The target is a DUF971 family protein from Collimonas.

Target sequence: MKQVDTLSYLRNSNLLEIIRLDGSCLQITGRKLRLACRCGDCCSDRQQDLPPVDAEPAFKVEAVEAVGSYGIRLFFEDGHNRGIYPWSYLEQIGDMDIERRLPI

Starting minibinder: GPPPVHIRFRGLTILIPLPPEPSPNYAEEVRRRARRAIRRNIRRLLRQGEISPREGREDFREAMRSVERQLAQ

Folding the sequences together gives this model.
Amino acid sequence: MKQVDTLSYLRNSNLLEIIRLDGSCLQITGRKLRLACRCGDCCSDRQQDLPPVDAEPAFKVEAVEAVGSYGIRLFFEDGHNRGIYPWSYLEQIGDMDIERRLPI
Amino acid sequence: GPPPVHIRFRGLTILIPLPPEPSPNYAEEVRRRARRAIRRNIRRLLRQGEISPREGREDFREAMRSVERQLAQ
Repeated sequence: MKQVDTLSYLRNSNLLEIIRLDGSCLQITGRKLRLACRCGDCCSDRQQDLPPVDAEPAFKVEAVEAVGSYGIRLFFEDGHNRGIYPWSYLEQIGDMDIERRLPI
Repeated sequence: GPPPVHIRFRGLTILIPLPPEPSPNYAEEVRRRARRAIRRNIRRLLRQGEISPREGREDFREAMRSVERQLAQ
């Protein structure tokens, strides 16, 4: 797991950018972040095969807060804000092809 | 421990994550990381035509003042 130097949230592009200490960069869209949310409600919805959220405000990140030294909490424009994303999970999200795993 | 440093301007939020164990040079490390991240993002805004060079210089100064205020807490 590579250490994070800085994280930038680009509201106009709806893009999370992580710069690692080695200078490499990870970029994750707000849509990918929402589809990967692992809060209790999102996990429960997936277990019940409920359709994913599909309204545009649900994919727009409104605010980002640090959670201690280990990750971030995301606030989406639809009011969803219970998701915690550790740095290691953000790395995993960057490697995922999450669109292929969307429910039918 | 001290709260993470955050910088907001022009629809950007930059977070400087804290190291697990702060060093005697913690404040200088935060400043160094902040300058890099702020410059990177200002260059992006300039390339995109979102700001003028004058606005970029003003944004940099204001962002670094915010960093200093947070480090002083």

All structures and effects described here are model-based predictions, and none has been tested experimentally.

## Mutant 1: G11I and S23G

Binder loop residue G11 forms a backbone hydrogen bond with target R11, while binder S23 has no lasting contact. With both mutations, the binder is predicted to bind less avidly than the starting design. I11 keeps the bond and adds contact with target N12. Losing glycine's flexibility may strain this loop, but S23G could also be responsible.

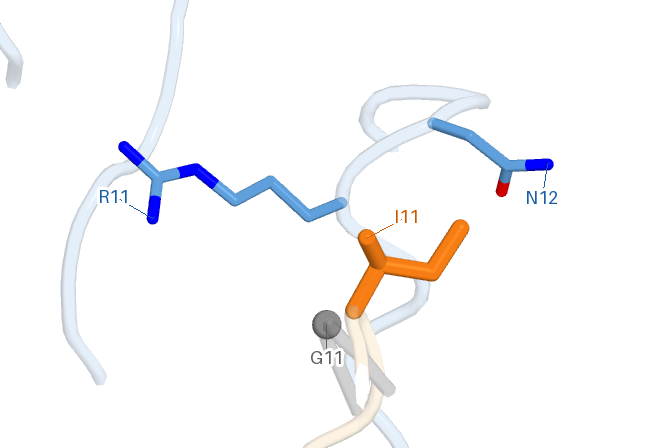
G11I near target R11 and N12, with the old side chain gray, the new one orange and target residues blue. Each close-up shows one of several predicted models, with close polar atoms joined by dashes; only those that persist from model to model count as bonds in the text.

## Mutant 2: L15I

L15, in the binder's second strand, pairs its backbone with target L7 and rests against target L7 and A66. The modeled complex suggests that L15I tightens binding, making this the best design so far. Isoleucine keeps those contacts and reaches target V64 and E65, while binder H6 now engages target A66. Its beta-branched shape probably suits both the strand and this largely nonpolar patch.

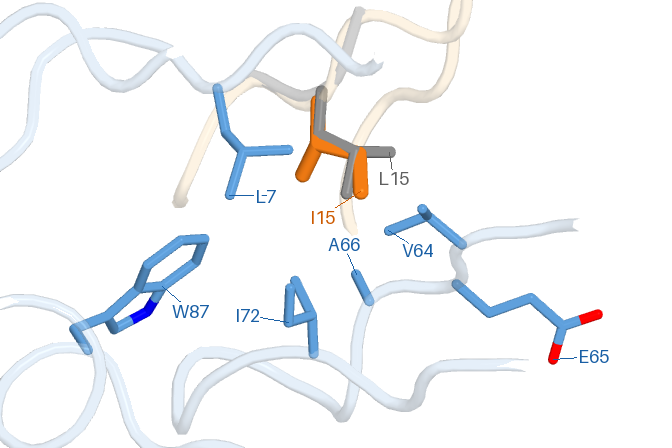
L15I with target L7, V64, E65 and A66.

## Mutant 3: P17L

Binder P17, just past that strand, nestles against target V4, D5 and W87. Following P17L, predicted binding falls sharply. Leucine still meets target V4 and W87 but loses D5, and binder I16 leaves target T6. Proline's rigid ring may hold the strand's end in place.

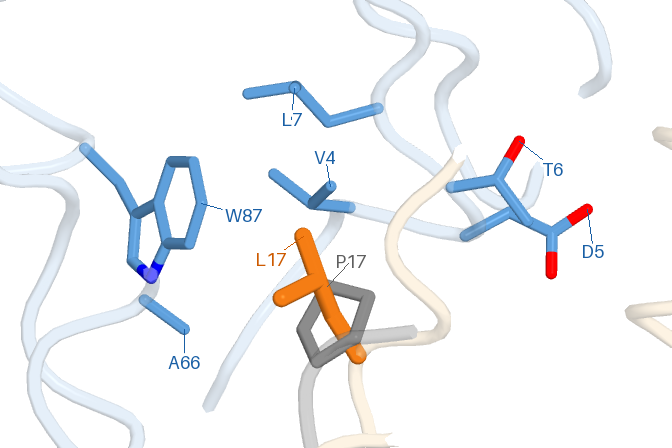
P17L with target V4, D5, T6 and W87.

## Mutant 4: P4L

Binder loop residue P4 lies against target A66 and G68. P4L weakens predicted affinity. Leucine retains only target A66, and binder I15, P17 and R33 also lose contacts, hinting that this proline helps seat the wider interface.

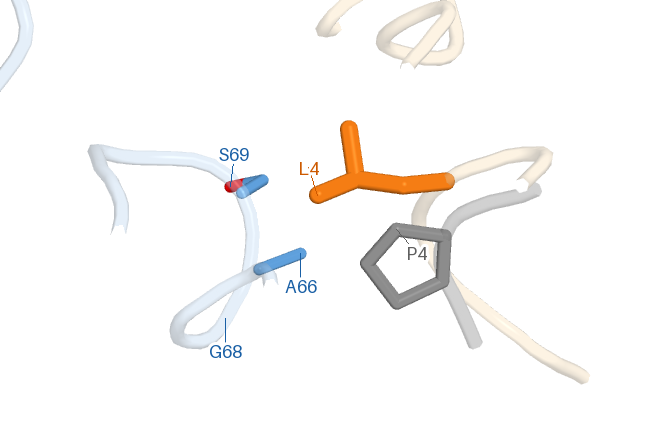
P4L with target A66, G68 and S69.

## Mutant 5: T13L

Binder T13, in the second strand, pairs its backbone with target Y9. With T13L, the binder is expected to bind less avidly. Leucine gains target V64, but binder H6 loses target A66 and binder I15 loses target E65. The longer side chain, which lacks a beta branch, may displace its neighbors.

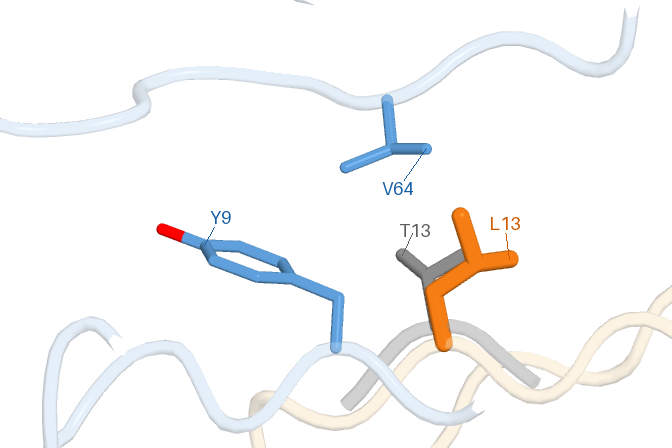
T13L with target Y9 and V64.

## Mutant 6: P17Q and R33L

Binder P17 touches target V4, D5 and W87, and binder helix residue R33 holds target D5 through a salt bridge and a hydrogen bond to its backbone. The model suggests that these mutations greatly loosen binding. The binder can no longer be placed reliably. Losing either the ring or the positive charge could explain this.

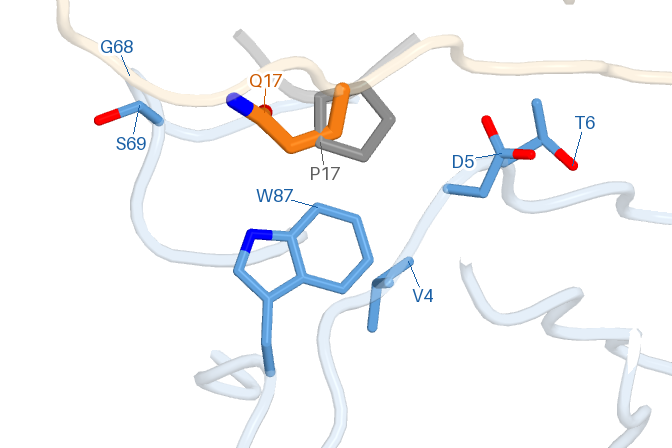
P17Q with target V4, D5 and W87.

## Mutant 7: H6P and I15L

H6, in the binder's first strand, touches target A66 and hydrogen-bonds to its backbone, while binder I15 spans target L7, V64, E65 and A66. Following these mutations, computed binding is much reduced. P6 makes no lasting contact, and L15 loses target V64 and E65. The reversal of L15I probably compounds the cost of a strand-disrupting proline.

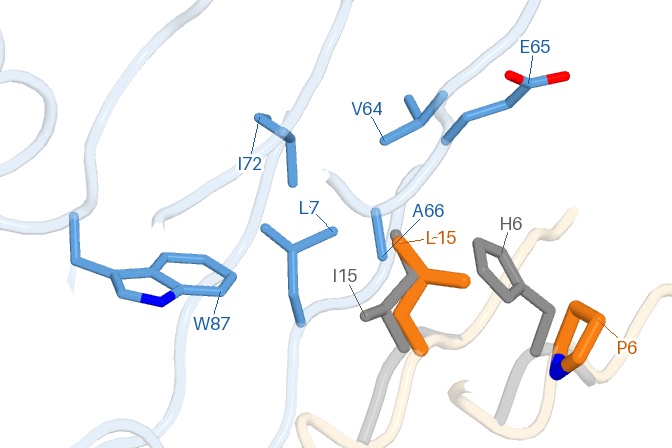
H6P and I15L with target L7, V64, E65 and A66.

## Mutant 8: V30Y and A37F

In the binder's helix, V30 has no persistent target contact and A37 sits against target T6. The pair severely weakens predicted affinity, leaving the binding mode uncertain. Phenylalanine may be too bulky for the space beside target T6, though tyrosine could also disturb the fold.

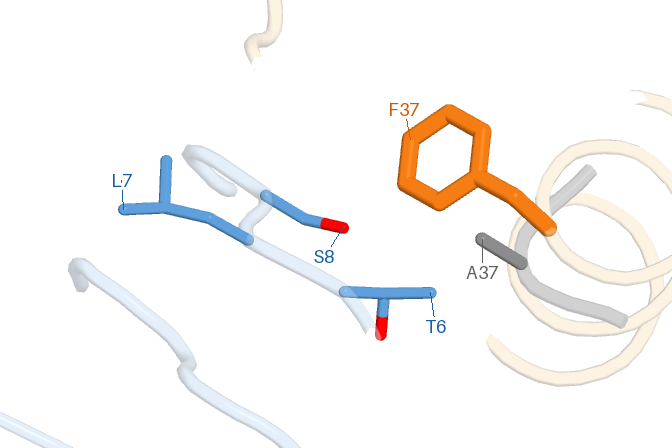
A37F with target T6, L7 and S8.

## Mutant 9: T13V and P17K

Binder T13 pairs with target Y9, and binder P17 contacts target V4, D5 and W87. With these mutations, the binder is predicted to bind less avidly. V13 adds packing against target Y9, and K17 keeps target V4 and W87 while pairing its backbone with D5. However, binder G11 and R33 lose hydrogen bonds to the target backbone, perhaps because the strand shifts without its proline.

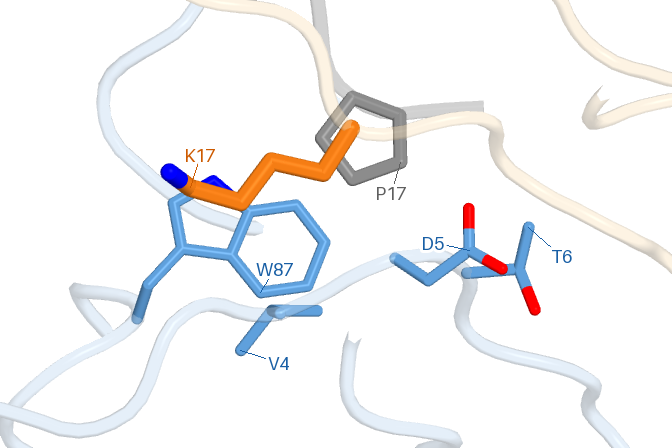
P17K with target V4, D5 and W87.

## Mutant 10: I14V and I15A

Binder I14 only grazes target L7 and S8, whereas binder I15 fills the patch around target L7 and V64. The model suggests that shrinking both greatly loosens binding. No dependable arrangement emerges. Alanine probably leaves that patch unfilled, though valine's share is unknown.

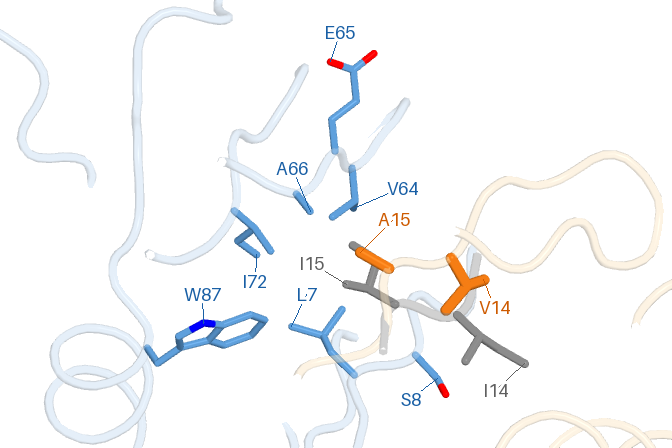
I14V and I15A, overlaid on the earlier design's pose, with target L7, S8, V64 and A66.

## Mutant 11: I16H

Binder I16, in the second strand, leans on target T6. Following I16H, predicted binding drops steeply, and the binder's position becomes uncertain. A polar ring may be a poor substitute for a branched hydrocarbon that supports the strand.

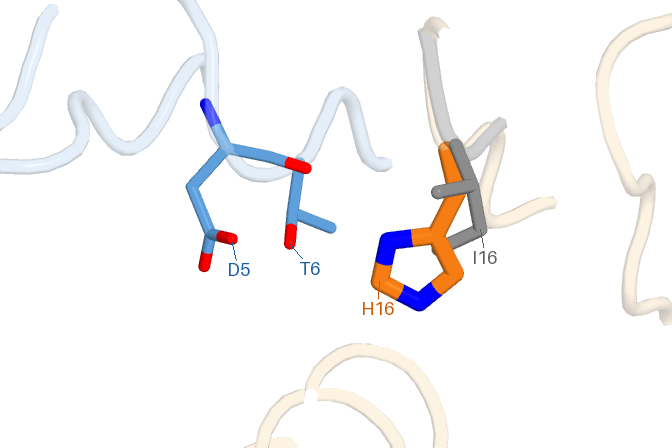
I16H with target D5 and T6.

## Mutant 12: I14R and A37I

Binder I14 brushes target L7 and S8, and binder A37 faces target T6. These mutations greatly weaken computed affinity, and the model finds no convincing complex. Arginine may bring charge into a nonpolar space, or isoleucine may crowd target T6.

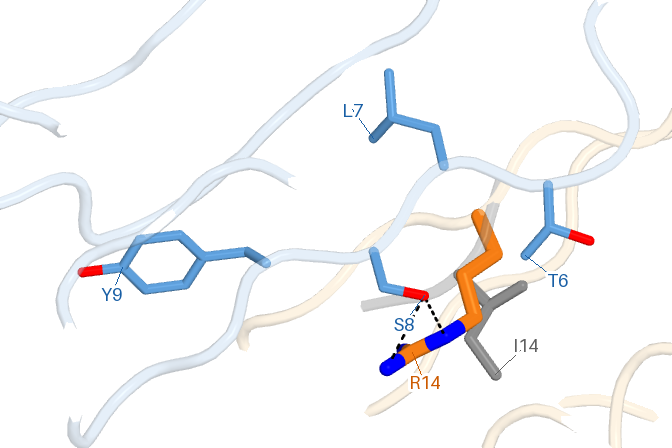
I14R with target T6, L7, S8 and Y9.

## Mutant 13: H6E and A37S

Binder H6 engages target A66, and binder A37 touches target T6. With these mutations, the binder is expected to bind much as before, so neither is kept. Both new residues preserve the old contacts. Binder R8 and P19 gain target V64 and S69, respectively, while binder I15 loses target E65. Serine is apparently small enough to fit.

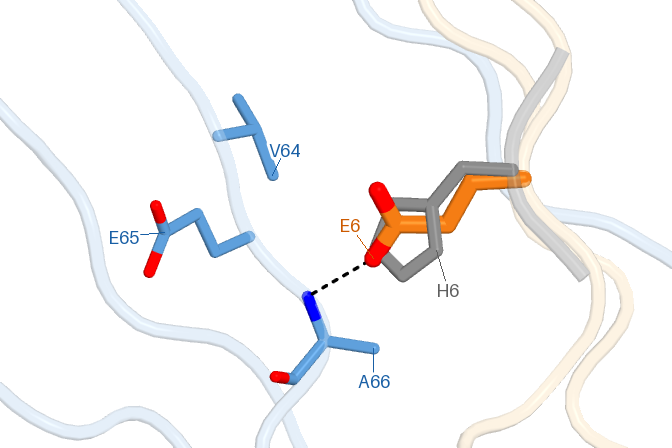
H6E with target V64, E65 and A66.

## Mutant 14: P17I and R33N

Binder P17 and R33 both contact target D5, with P17 also against target V4 and W87. The model suggests that replacing them loosens binding drastically. Again, the binder has no reliable placement. Asparagine cannot form the salt bridge and isoleucine lacks the ring, but their effects cannot be separated.

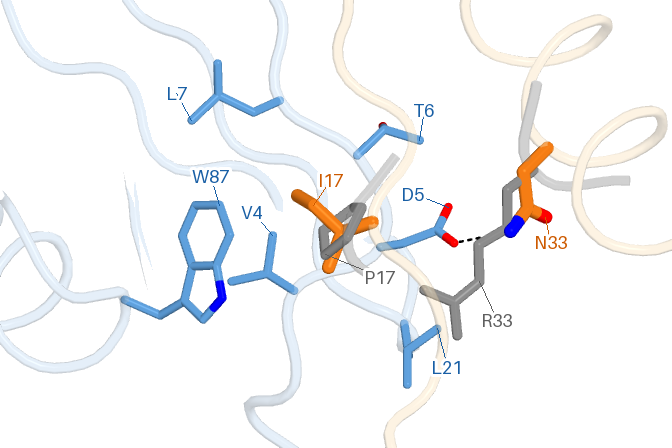
P17I and R33N with target V4, D5 and W87.

## Mutant 15: H6Y and E29D

Binder H6 contacts target A66, while binder helix residue E29 puts its negative charge near target D5. Following these mutations, predicted binding is enhanced, and this becomes the best design so far. Y6 keeps the hydrogen bond to target A66 and lies against target E65, while the shorter D29 stays clear of target D5. Aromatic packing, reduced repulsion or both may outweigh the contacts lost by binder P4, I15 and P17.

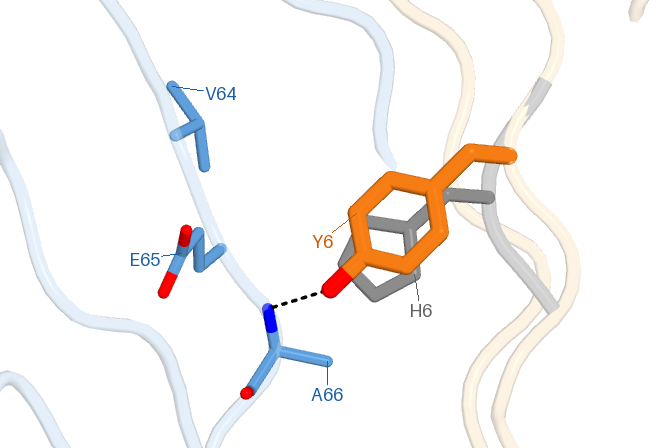
H6Y with target V64, E65 and A66.

## Mutant 16: L12I and P19L

Binder strand residue L12 rests on target L10, and binder loop residue P19 skims target S69. The pair improves predicted affinity, and both mutations join the best design so far. I12 keeps target L10, and L19 reaches target L21. The gain could come from that new hydrophobic contact or from isoleucine's preference for strands.

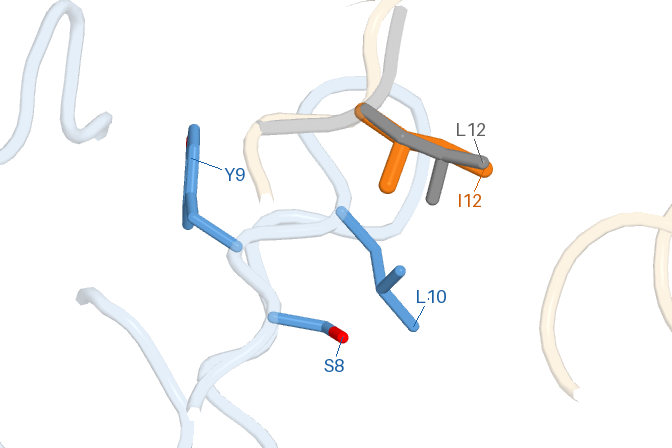
L12I with target S8, Y9 and L10.

## Mutant 17: T13V

Binder T13 still pairs its backbone with target Y9. With T13V alone, the binder is predicted to bind about as before, so threonine stays. Valine keeps the pairing and adds contact with target Y9. Its similar shape probably explains the tolerance, which points to P17K as the likelier liability in mutant 9.

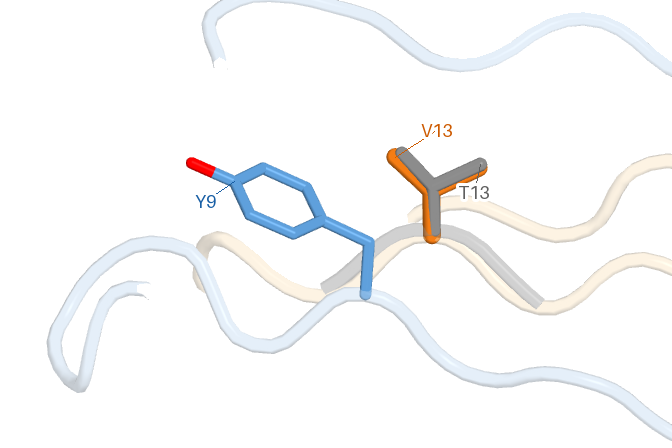
T13V with target Y9.

## What the target wants

The best design overall is mutant 16, which carries H6Y, L12I, L15I, P19L and E29D and is predicted to bind far better than the start.

Final sequence: GPPPVYIRFRGITIIIPLLPEPSPNYAEDVRRRARRAIRRNIRRLLRQGEISPREGREDFREAMRSVERQLAQ

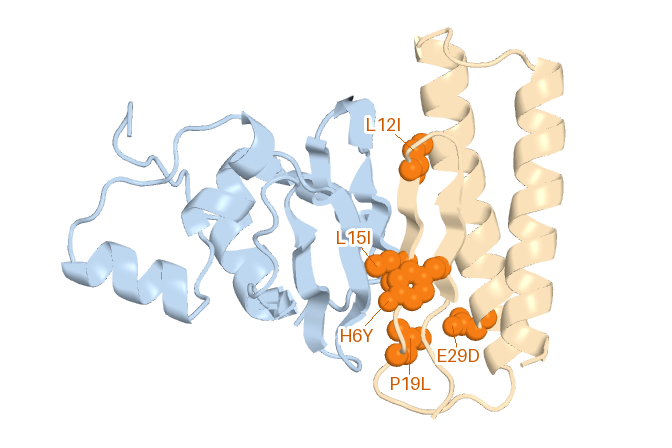
The final complex, with the target pale blue, the binder pale orange and the mutated side chains as orange spheres.

The predictions favor a binder whose backbone pairs with target L7, Y9 and R11, using beta-branched side chains along the strand. Binder I15 covers target L7 and V64, I16 meets target T6, and position 13 accepts threonine or valine. Prolines are preferred at binder position 4, beside target A66, and at 17, against target W87. Binder Y6 and L19 extend the interface to target E65 and L21, although neither was tested alone.

On the helix, the favored design sets binder R33 and R36 against target D5, and binder R40 and R44 against target E17, with binder N41 hydrogen-bonding to target S8. Of these, only R33 was varied, and never alone. Binder position 37 appears to need a small residue.

The predictions argue against replacing binder P4 or P17, and against leucine at 13 or histidine at 16. Less directly, they discourage proline at binder position 6, alanine at 15, bulk at 37 and negative charge close to target D5.